# Mutational analysis of a minibinder against Clostridium NrdH-redoxin

A tryptophan near the start of a helix, flanked by proline and cysteine, dominates the site on Clostridium NrdH-redoxin against which this 89-residue minibinder is modelled.

Target sequence: MVKVYSTPTCPWCVKAKSYLKSQNIEFEDLNVQEDLKAREEMLNLSKQSGVPVINVDGNIVVGFDKPAIDNLLLNK

Starting binder sequence: LKKWIVLIEMQRDPENAQRFEFKTLKEAKTFAKNFTADELAQYPKEDVELERHDEINPEDPRAPKFVDFIDFKDGDIMAIAVFQEEDNN

Folding the sequences together gives this model.
């Protein structure tokens, strides 16, 4: 299960989501500006408040780190 | 007063982001598209890839209205984003 913690104002969140869509990866989009529970999850998982944060089956990627995302997706 | 911002940022060098201000969305989008075109012209077509997002999420006024991403052969990414900012100064 892939979760993306994002805000609407973040260009790199747009890039992360469009990349996952281009790879046909299903994901849950969590808006941490509006969803306080999602924001707490993001803070606990990543230990910082910046977006995007991408959780790939429990593996946390901070920011749009394409090499890290590719490595995690290939190990599934 | 509200203004339209074009923010140009390299993923690997965010500290050197460039910011331009405009009165209208049309002016900002025209500038952004011209900037993208000028940037793409500096490289062989096989060395760059354009990803264009126009009219992003019209239901959320805080979302960028336009974003170009230029993916470079070396893995760096340039974002050229247009969004509206309130200016109370």
């Amino acid at each position: 299960m892939v979760k993306v913690y994002s805000t609407p104002t973040c260009p790199w969140c747009v890039k992360a989501k469009s990349y996952l869509k281009s790879q046909n990866i299903e994901f849950e989009d969590l808006n941490v500006q509006e969803d306080l529970k999602a924001r707490e999850e993001m803070l606990n998982l990543s230990k910082q408040s910046g977006v995007p944060v991408i959780n790939v089956d429990g593996n946390i990627v901070v920011g749009f780190d394409k090499p890290a995302i590719d490595n995690l997706l290939l190990n599934k | 007063l509200k203004k339209w911002i074009v923010l140009i940022e390299m993923q690997r060098d965010p500290e050197n982001a460039q910011r331009f201000e405009f009165k209208t969305l049309k002016e900002a989008k025209t500038f952004a598209k011209n900037f993208t075109a000028d940037e793409l012209a500096q490289y062989p077509k096989e060395d760059v890839e354009l990803e264009r997002h126009d009219e992003i999420n019209p239901e959320d006024p805080r979302a960028p209205k336009f974003v170009d991403f230029i993916d470079f052969k070396d893995g760096d990414i340039m974002a050229i984003a247009v969004f509206q900012e309130e200016d109370n100064n």

Target Trp12 is surrounded by binder Glu9, Gln11, Phe69, Ile77 and Ala79. Beside it, target Lys15 forms salt bridges with binder Glu51 and Asp71, while a binder loop containing Asp60 to Pro64 lies against target Pro8 and Thr9. All structures and mutational effects come from computation, not from experiment. Each step is compared with the parent sequence, the best design up to that point, and all mutations are in the binder.

## Step 1: E9D/D60S/I77Q

In the E9D/D60S/I77Q variant, the predicted interaction with the target is weakened. In the parent, Glu9 hydrogen-bonds to target Trp12, Asp60 rests on target Pro8, and Ile77 contacts target Trp12, Lys15 and Phe64. The variant cannot be placed reliably. A shorter acid and a polar replacement for isoleucine may both suit the tryptophan less well, but no mutation is isolated.

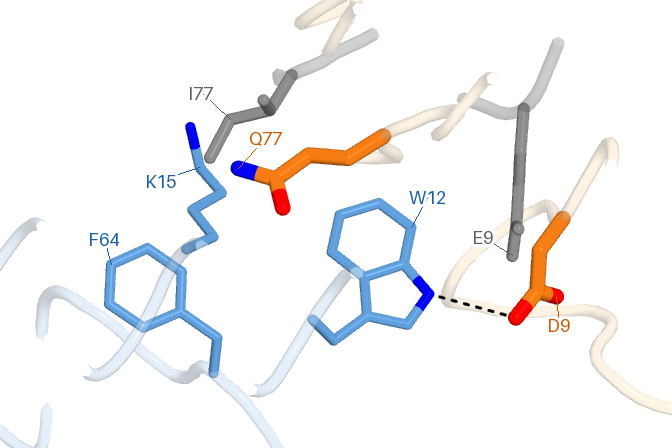
I77Q and E9D near target Trp12, Lys15 and Phe64, with old side chains gray, new ones orange and target residues blue. In every panel, a dashed line is a polar contact in that particular model; the text follows the consensus of the predictions, so the two can differ.

## Step 2: F69W

Against the parent sequence, F69W is predicted to bind more weakly. Binder Phe69, on strand 4, spans target Pro11, Trp12, Val14 and Lys15. No dependable binding geometry emerges with tryptophan, suggesting that the larger indole fits this stretch of helix poorly.

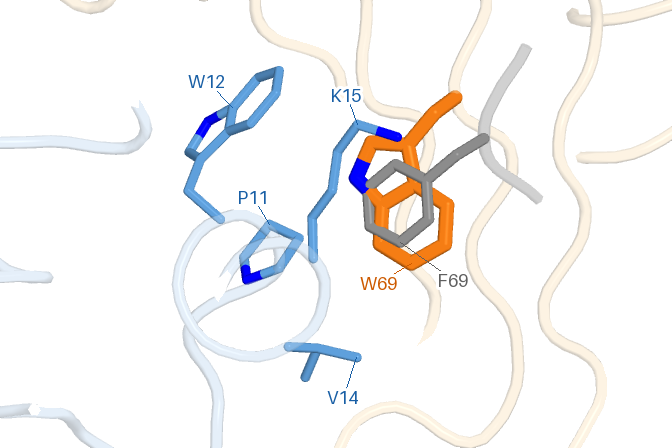
F69W beside target Pro11, Trp12, Val14 and Lys15.

## Step 3: E51L

For E51L, predicted binding is sharply down. Binder Glu51, on strand 3, forms a salt bridge with target Lys15 and a hydrogen bond with target Ser18. Leucine can make neither, but the modelled complex is too uncertain to show whether their loss is the cause.

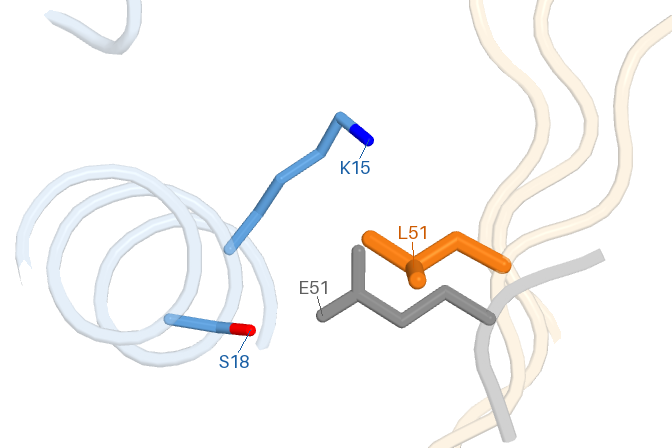
E51L beside target Lys15 and Ser18.

## Step 4: P64L

P64L yields a binder predicted to be tighter, and the mutation is carried forward. In the binder loop, Pro64 contacts only target Thr9, whereas Leu64 reaches target Thr9 and Pro11 and forms a backbone-to-backbone hydrogen bond with target Pro8. Binder Asp60 loses its contact with that Pro8. Proline lacks an amide hydrogen, so the gain plausibly reflects a new backbone donor together with longer nonpolar reach.

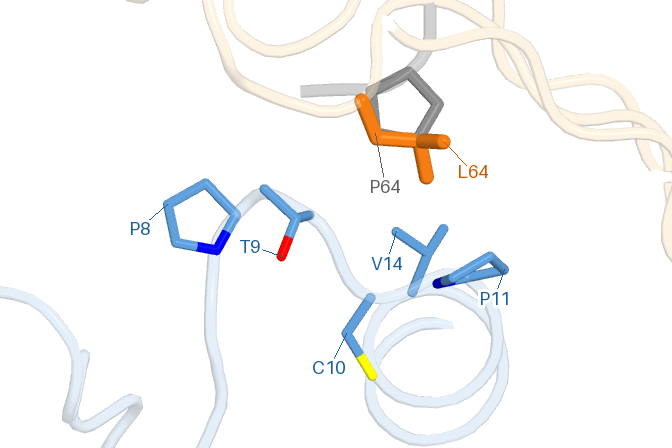
P64L with target Pro8, Thr9, Cys10, Pro11 and Val14.

## Step 5: A63P/V67L/I70F

In the A63P/V67L/I70F variant, the modelled interaction is weakened. On binder strand 4, Leu67 meets target Pro11 and Val14 more fully than valine does, and position 70 makes no lasting contact in either form. However, Pro63 trades alanine's contact with target Pro8 for a glancing one with target Thr9, the Leu64 hydrogen bond disappears, and Phe69 leaves target Val14. These losses may outweigh the added packing.

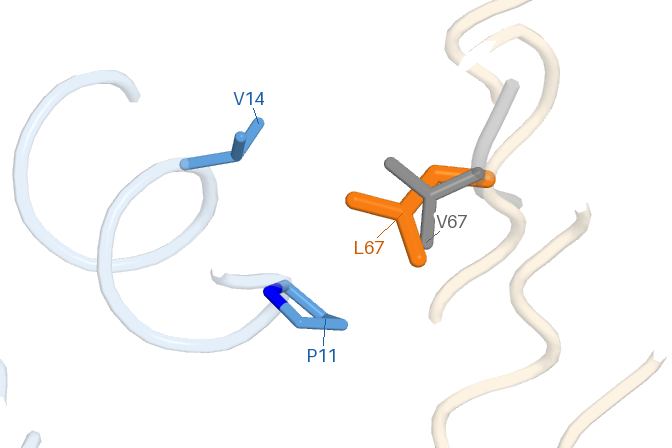
V67L beside target Pro11 and Val14.

## Step 6: K2M/E55D/E59D

Relative to the parent sequence, K2M/E55D/E59D is predicted to bind more strongly, and all three mutations are retained. Binder position 2 lies on strand 1 and positions 55 and 59 in a loop, and none steadily contacts the target before or after. The only new feature, binder Asp60 approaching target Glu34, should be repulsive, so the contacts do not explain the gain.

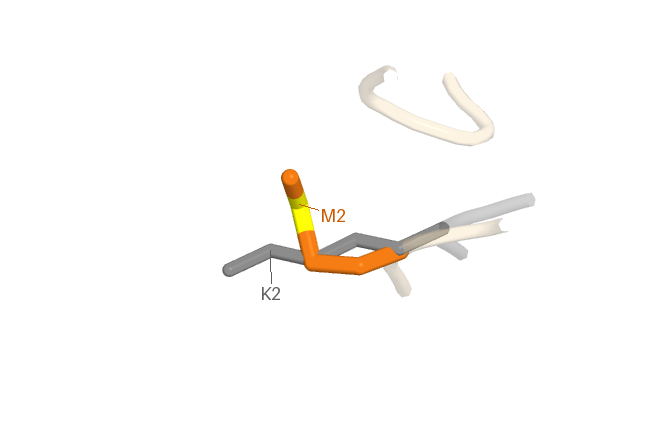
K2M, with no target residue close enough to be drawn.

## Step 7: A63V

With A63V, computed binding is down. Binder Val63 keeps alanine's contact with target Pro8 and adds target Thr9, yet the neighboring Leu64 loses its backbone hydrogen bond. The branched side chain may shift the loop enough to exchange a well-aligned bond for less useful packing.

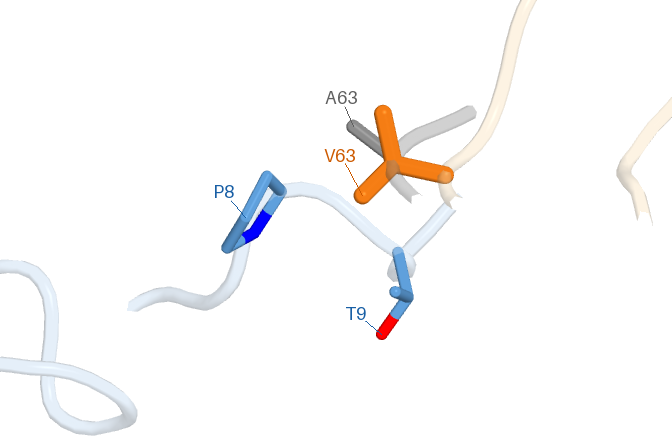
A63V beside target Pro8 and Thr9.

## Step 8: F69W

F69W, applied to the current parent, yields a binder predicted to be much looser. Binder Trp69 still contacts target Trp12, Val14 and Lys15 but lacks phenylalanine's contact with target Pro11. Together with step 2, this suggests that ring size and shape matter here, and that aromatic character alone is insufficient.

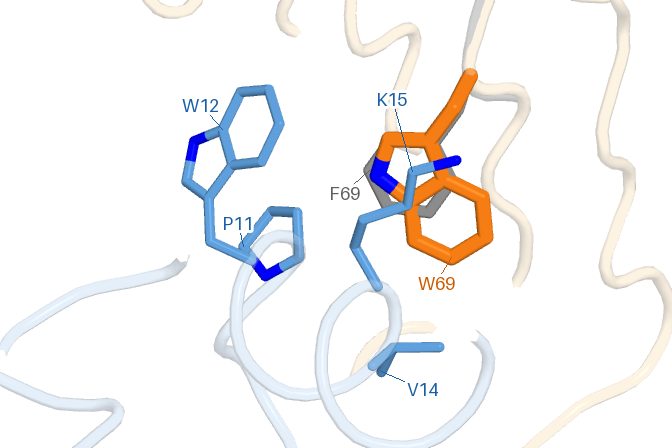
F69W with target Pro11, Trp12, Val14 and Lys15.

## Step 9: D60N/R62A/F69V

In the D60N/R62A/F69V variant, the predicted interaction is weakened. Binder Asn60 removes the like-charge pairing with target Glu34 and grazes target Pro8, while position 62 only brushes target Thr9 as either arginine or alanine. Val69 gives up target Pro11, Trp12 and Val14, keeping Lys15. Binder Leu64 gains target Cys10, but Ile77 loses target Lys15. Reduced coverage of the helix is a likely cause, although the mutations are not separated.

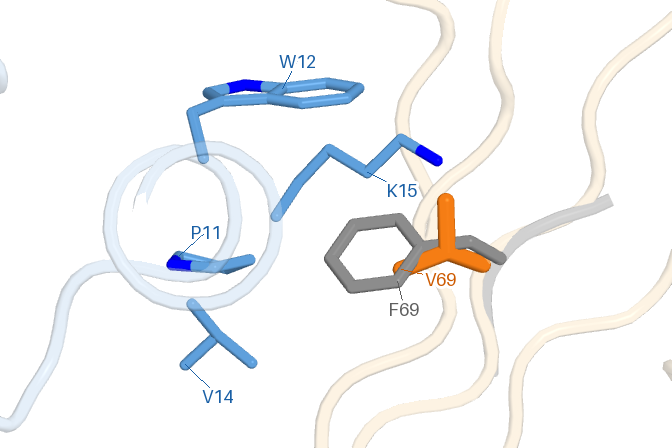
F69V beside target Pro11, Trp12, Val14 and Lys15.

## Step 10: E51F

E51F and the parent sequence are about equivalent in predicted binding, and the parent is kept. Binder Phe51 makes only marginal contact with target Lys15, and both the salt bridge and the hydrogen bond to target Ser18 are gone. These polar contacts therefore appear dispensable in this background. The contacts leave open why leucine fares so much worse in the earlier parent.

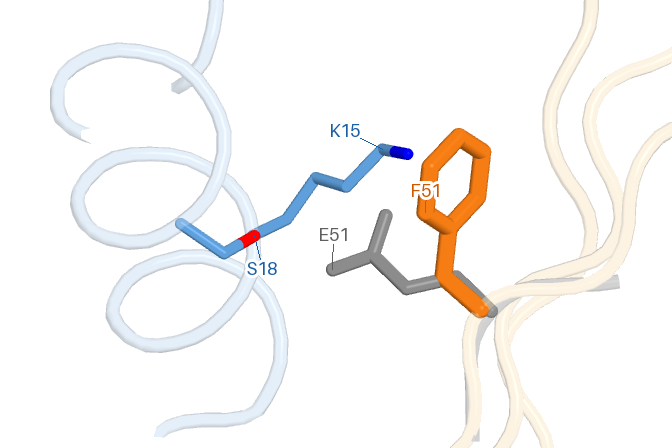
E51F beside target Lys15 and Ser18.

## Step 11: Q11N/E51Q/F69W

For Q11N/E51Q/F69W, expected binding is steeply down. In the parent, the loop residue Gln11 lies against target Trp12 and hydrogen-bonds to the backbone of target Phe64. Asparagine may be too short for this role, and binder Gln51 lacks the charge to pair with target Lys15. The variant has no reliable pose, and since F69W alone is strongly unfavorable, the cost of the other two mutations is unknown.

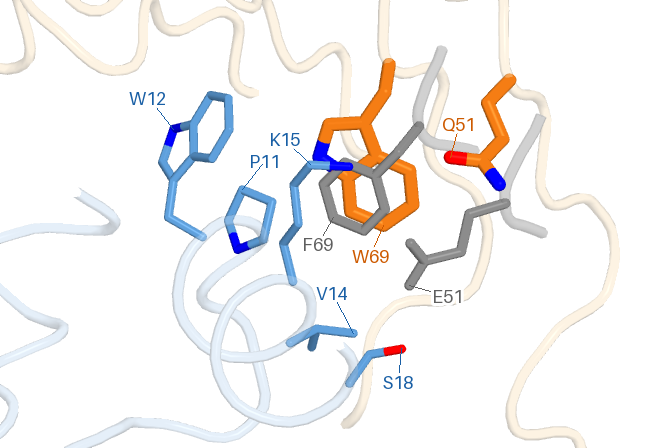
F69W and E51Q with target Pro11, Trp12, Val14, Lys15 and Ser18.

## Step 12: E51K/L64I/F69M

E51K/L64I/F69M yields a far looser binder in the predictions. Lys51 puts a positive charge where glutamate pairs with target Lys15, Ile64 moves a side-chain branch next to the backbone that bonds to target Pro8, and Met69 replaces the ring covering the target helix with a flexible chain. Any of these could contribute, but the complex is too poorly defined to assign new contacts.

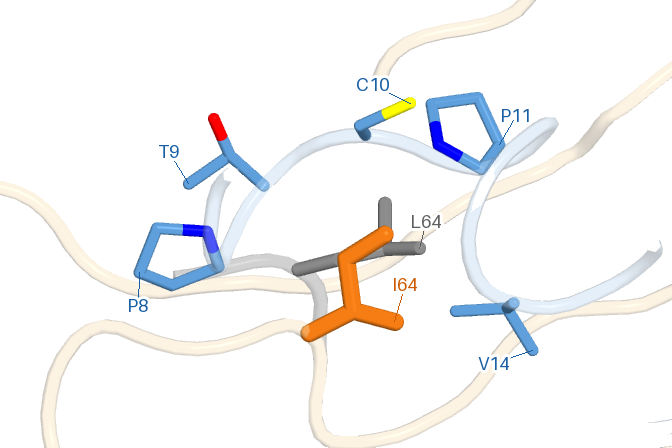
L64I with target Pro8, Thr9, Cys10, Pro11 and Val14.

## Step 13: Q42R/L64P/A79F

In the Q42R/L64P/A79F variant, the computed interaction is weakened. Restoring binder Pro64 removes the hydrogen bond to target Pro8 and the contact with target Pro11, although binder Arg62 gains a salt bridge with target Glu34. On strand 5, Phe79 adds target Pro11 to alanine's contact with target Trp12, while binder Glu9 stops packing against that tryptophan. Position 42, in binder helix 1, makes no steady contact either way. Reversal of step 4 probably contributes, and crowding by Phe79 may also.

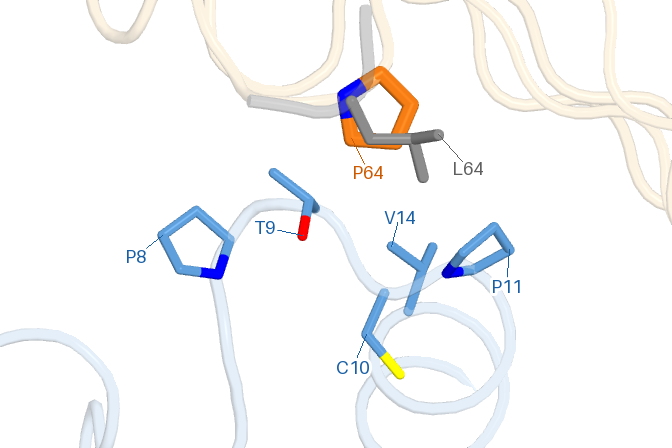
L64P with target Pro8, Thr9, Cys10, Pro11 and Val14.

## Step 14: V67N

Compared with the parent sequence, V67N is weaker in predicted binding. In this parent, Val67 sits against target Val14, whereas Asn67 contacts target Pro11 instead. Placing an amide against this nonpolar patch probably costs hydration without supplying a compensating hydrogen bond.

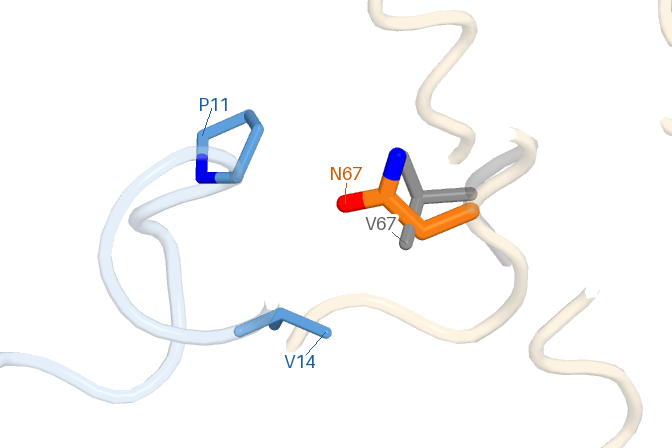
V67N beside target Pro11 and Val14.

## Step 15: A63E

With A63E, modelled binding is down. Binder Glu63 contacts target Pro8 as alanine does, and binder Asp60 no longer approaches target Glu34, but the Leu64 backbone hydrogen bond is lost. That loss accompanies proline, valine and glutamate at position 63, suggesting that the small alanine best lets the loop settle against the target.

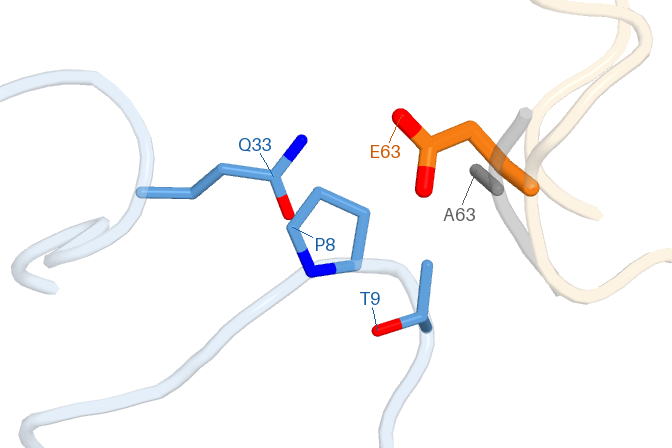
A63E with target Pro8, Thr9 and Gln33.

## Step 16: L1S

L1S yields a binder expected to be tighter, and the mutation is kept. Neither leucine nor the smaller, polar serine makes a persistent target contact from the binder's N terminus, so the interface offers no explanation for the improvement.

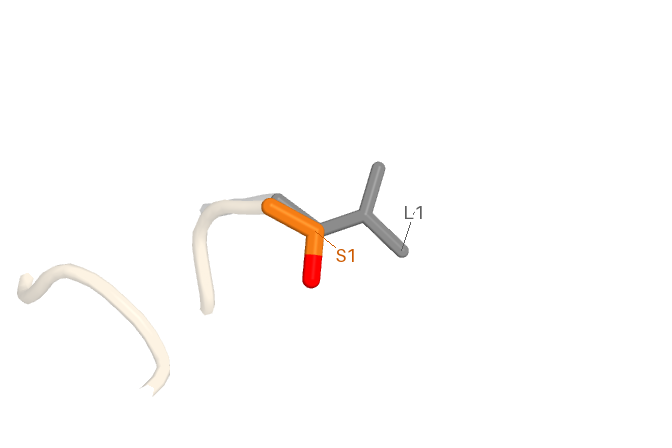
L1S, with no target residue near enough to be shown.

## Final design: L1S/K2M/E55D/E59D/P64L

The best design combines the mutations of steps 4, 6 and 16. It is predicted to bind far better than the starting sequence, and its interface is modelled with confidence. Of the mutated residues, only Leu64 steadily contacts the target.

Final binder sequence: SMKWIVLIEMQRDPENAQRFEFKTLKEAKTFAKNFTADELAQYPKEDVELERHDDINPDDPRALKFVDFIDFKDGDIMAIAVFQEEDNN

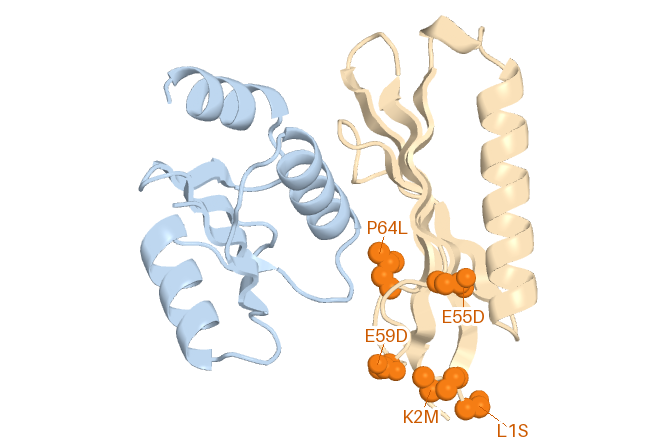
The whole final complex, with the target pale blue, the binder pale orange and side chains that differ from the start as orange spheres.

## What the target favors in a binder

The predictions favor closely fitted nonpolar side chains over the target helix from Pro11 to Lys15. Binder Phe69 is central: tryptophan is unfavorable in both parents tested, and variants containing valine or methionine also fare worse, though alongside other mutations. Valine is preferred to asparagine at binder position 67. Against target Pro8 to Pro11, the favored arrangement is a small Ala63 followed by Leu64, which supplies both packing and a backbone donor. Proline at 64 and larger residues at 63 are best avoided, since added contact does not appear to repay the lost hydrogen bond.

Around target Trp12, the best design retains binder Glu9 and Gln11 for hydrogen bonding and Ile77 and Ala79 for packing, with binder His53 on target Val14 and Ala81 on target Pro11. None of these is tested alone. Target Lys15 is paired with binder Asp71 and Glu51. The acid at 51 appears suitable but not essential, as phenylalanine is tolerated, whereas leucine and the combinations containing glutamine or lysine are strongly disfavored. Mutations outside the interface can also improve predicted binding, for reasons the contacts do not reveal.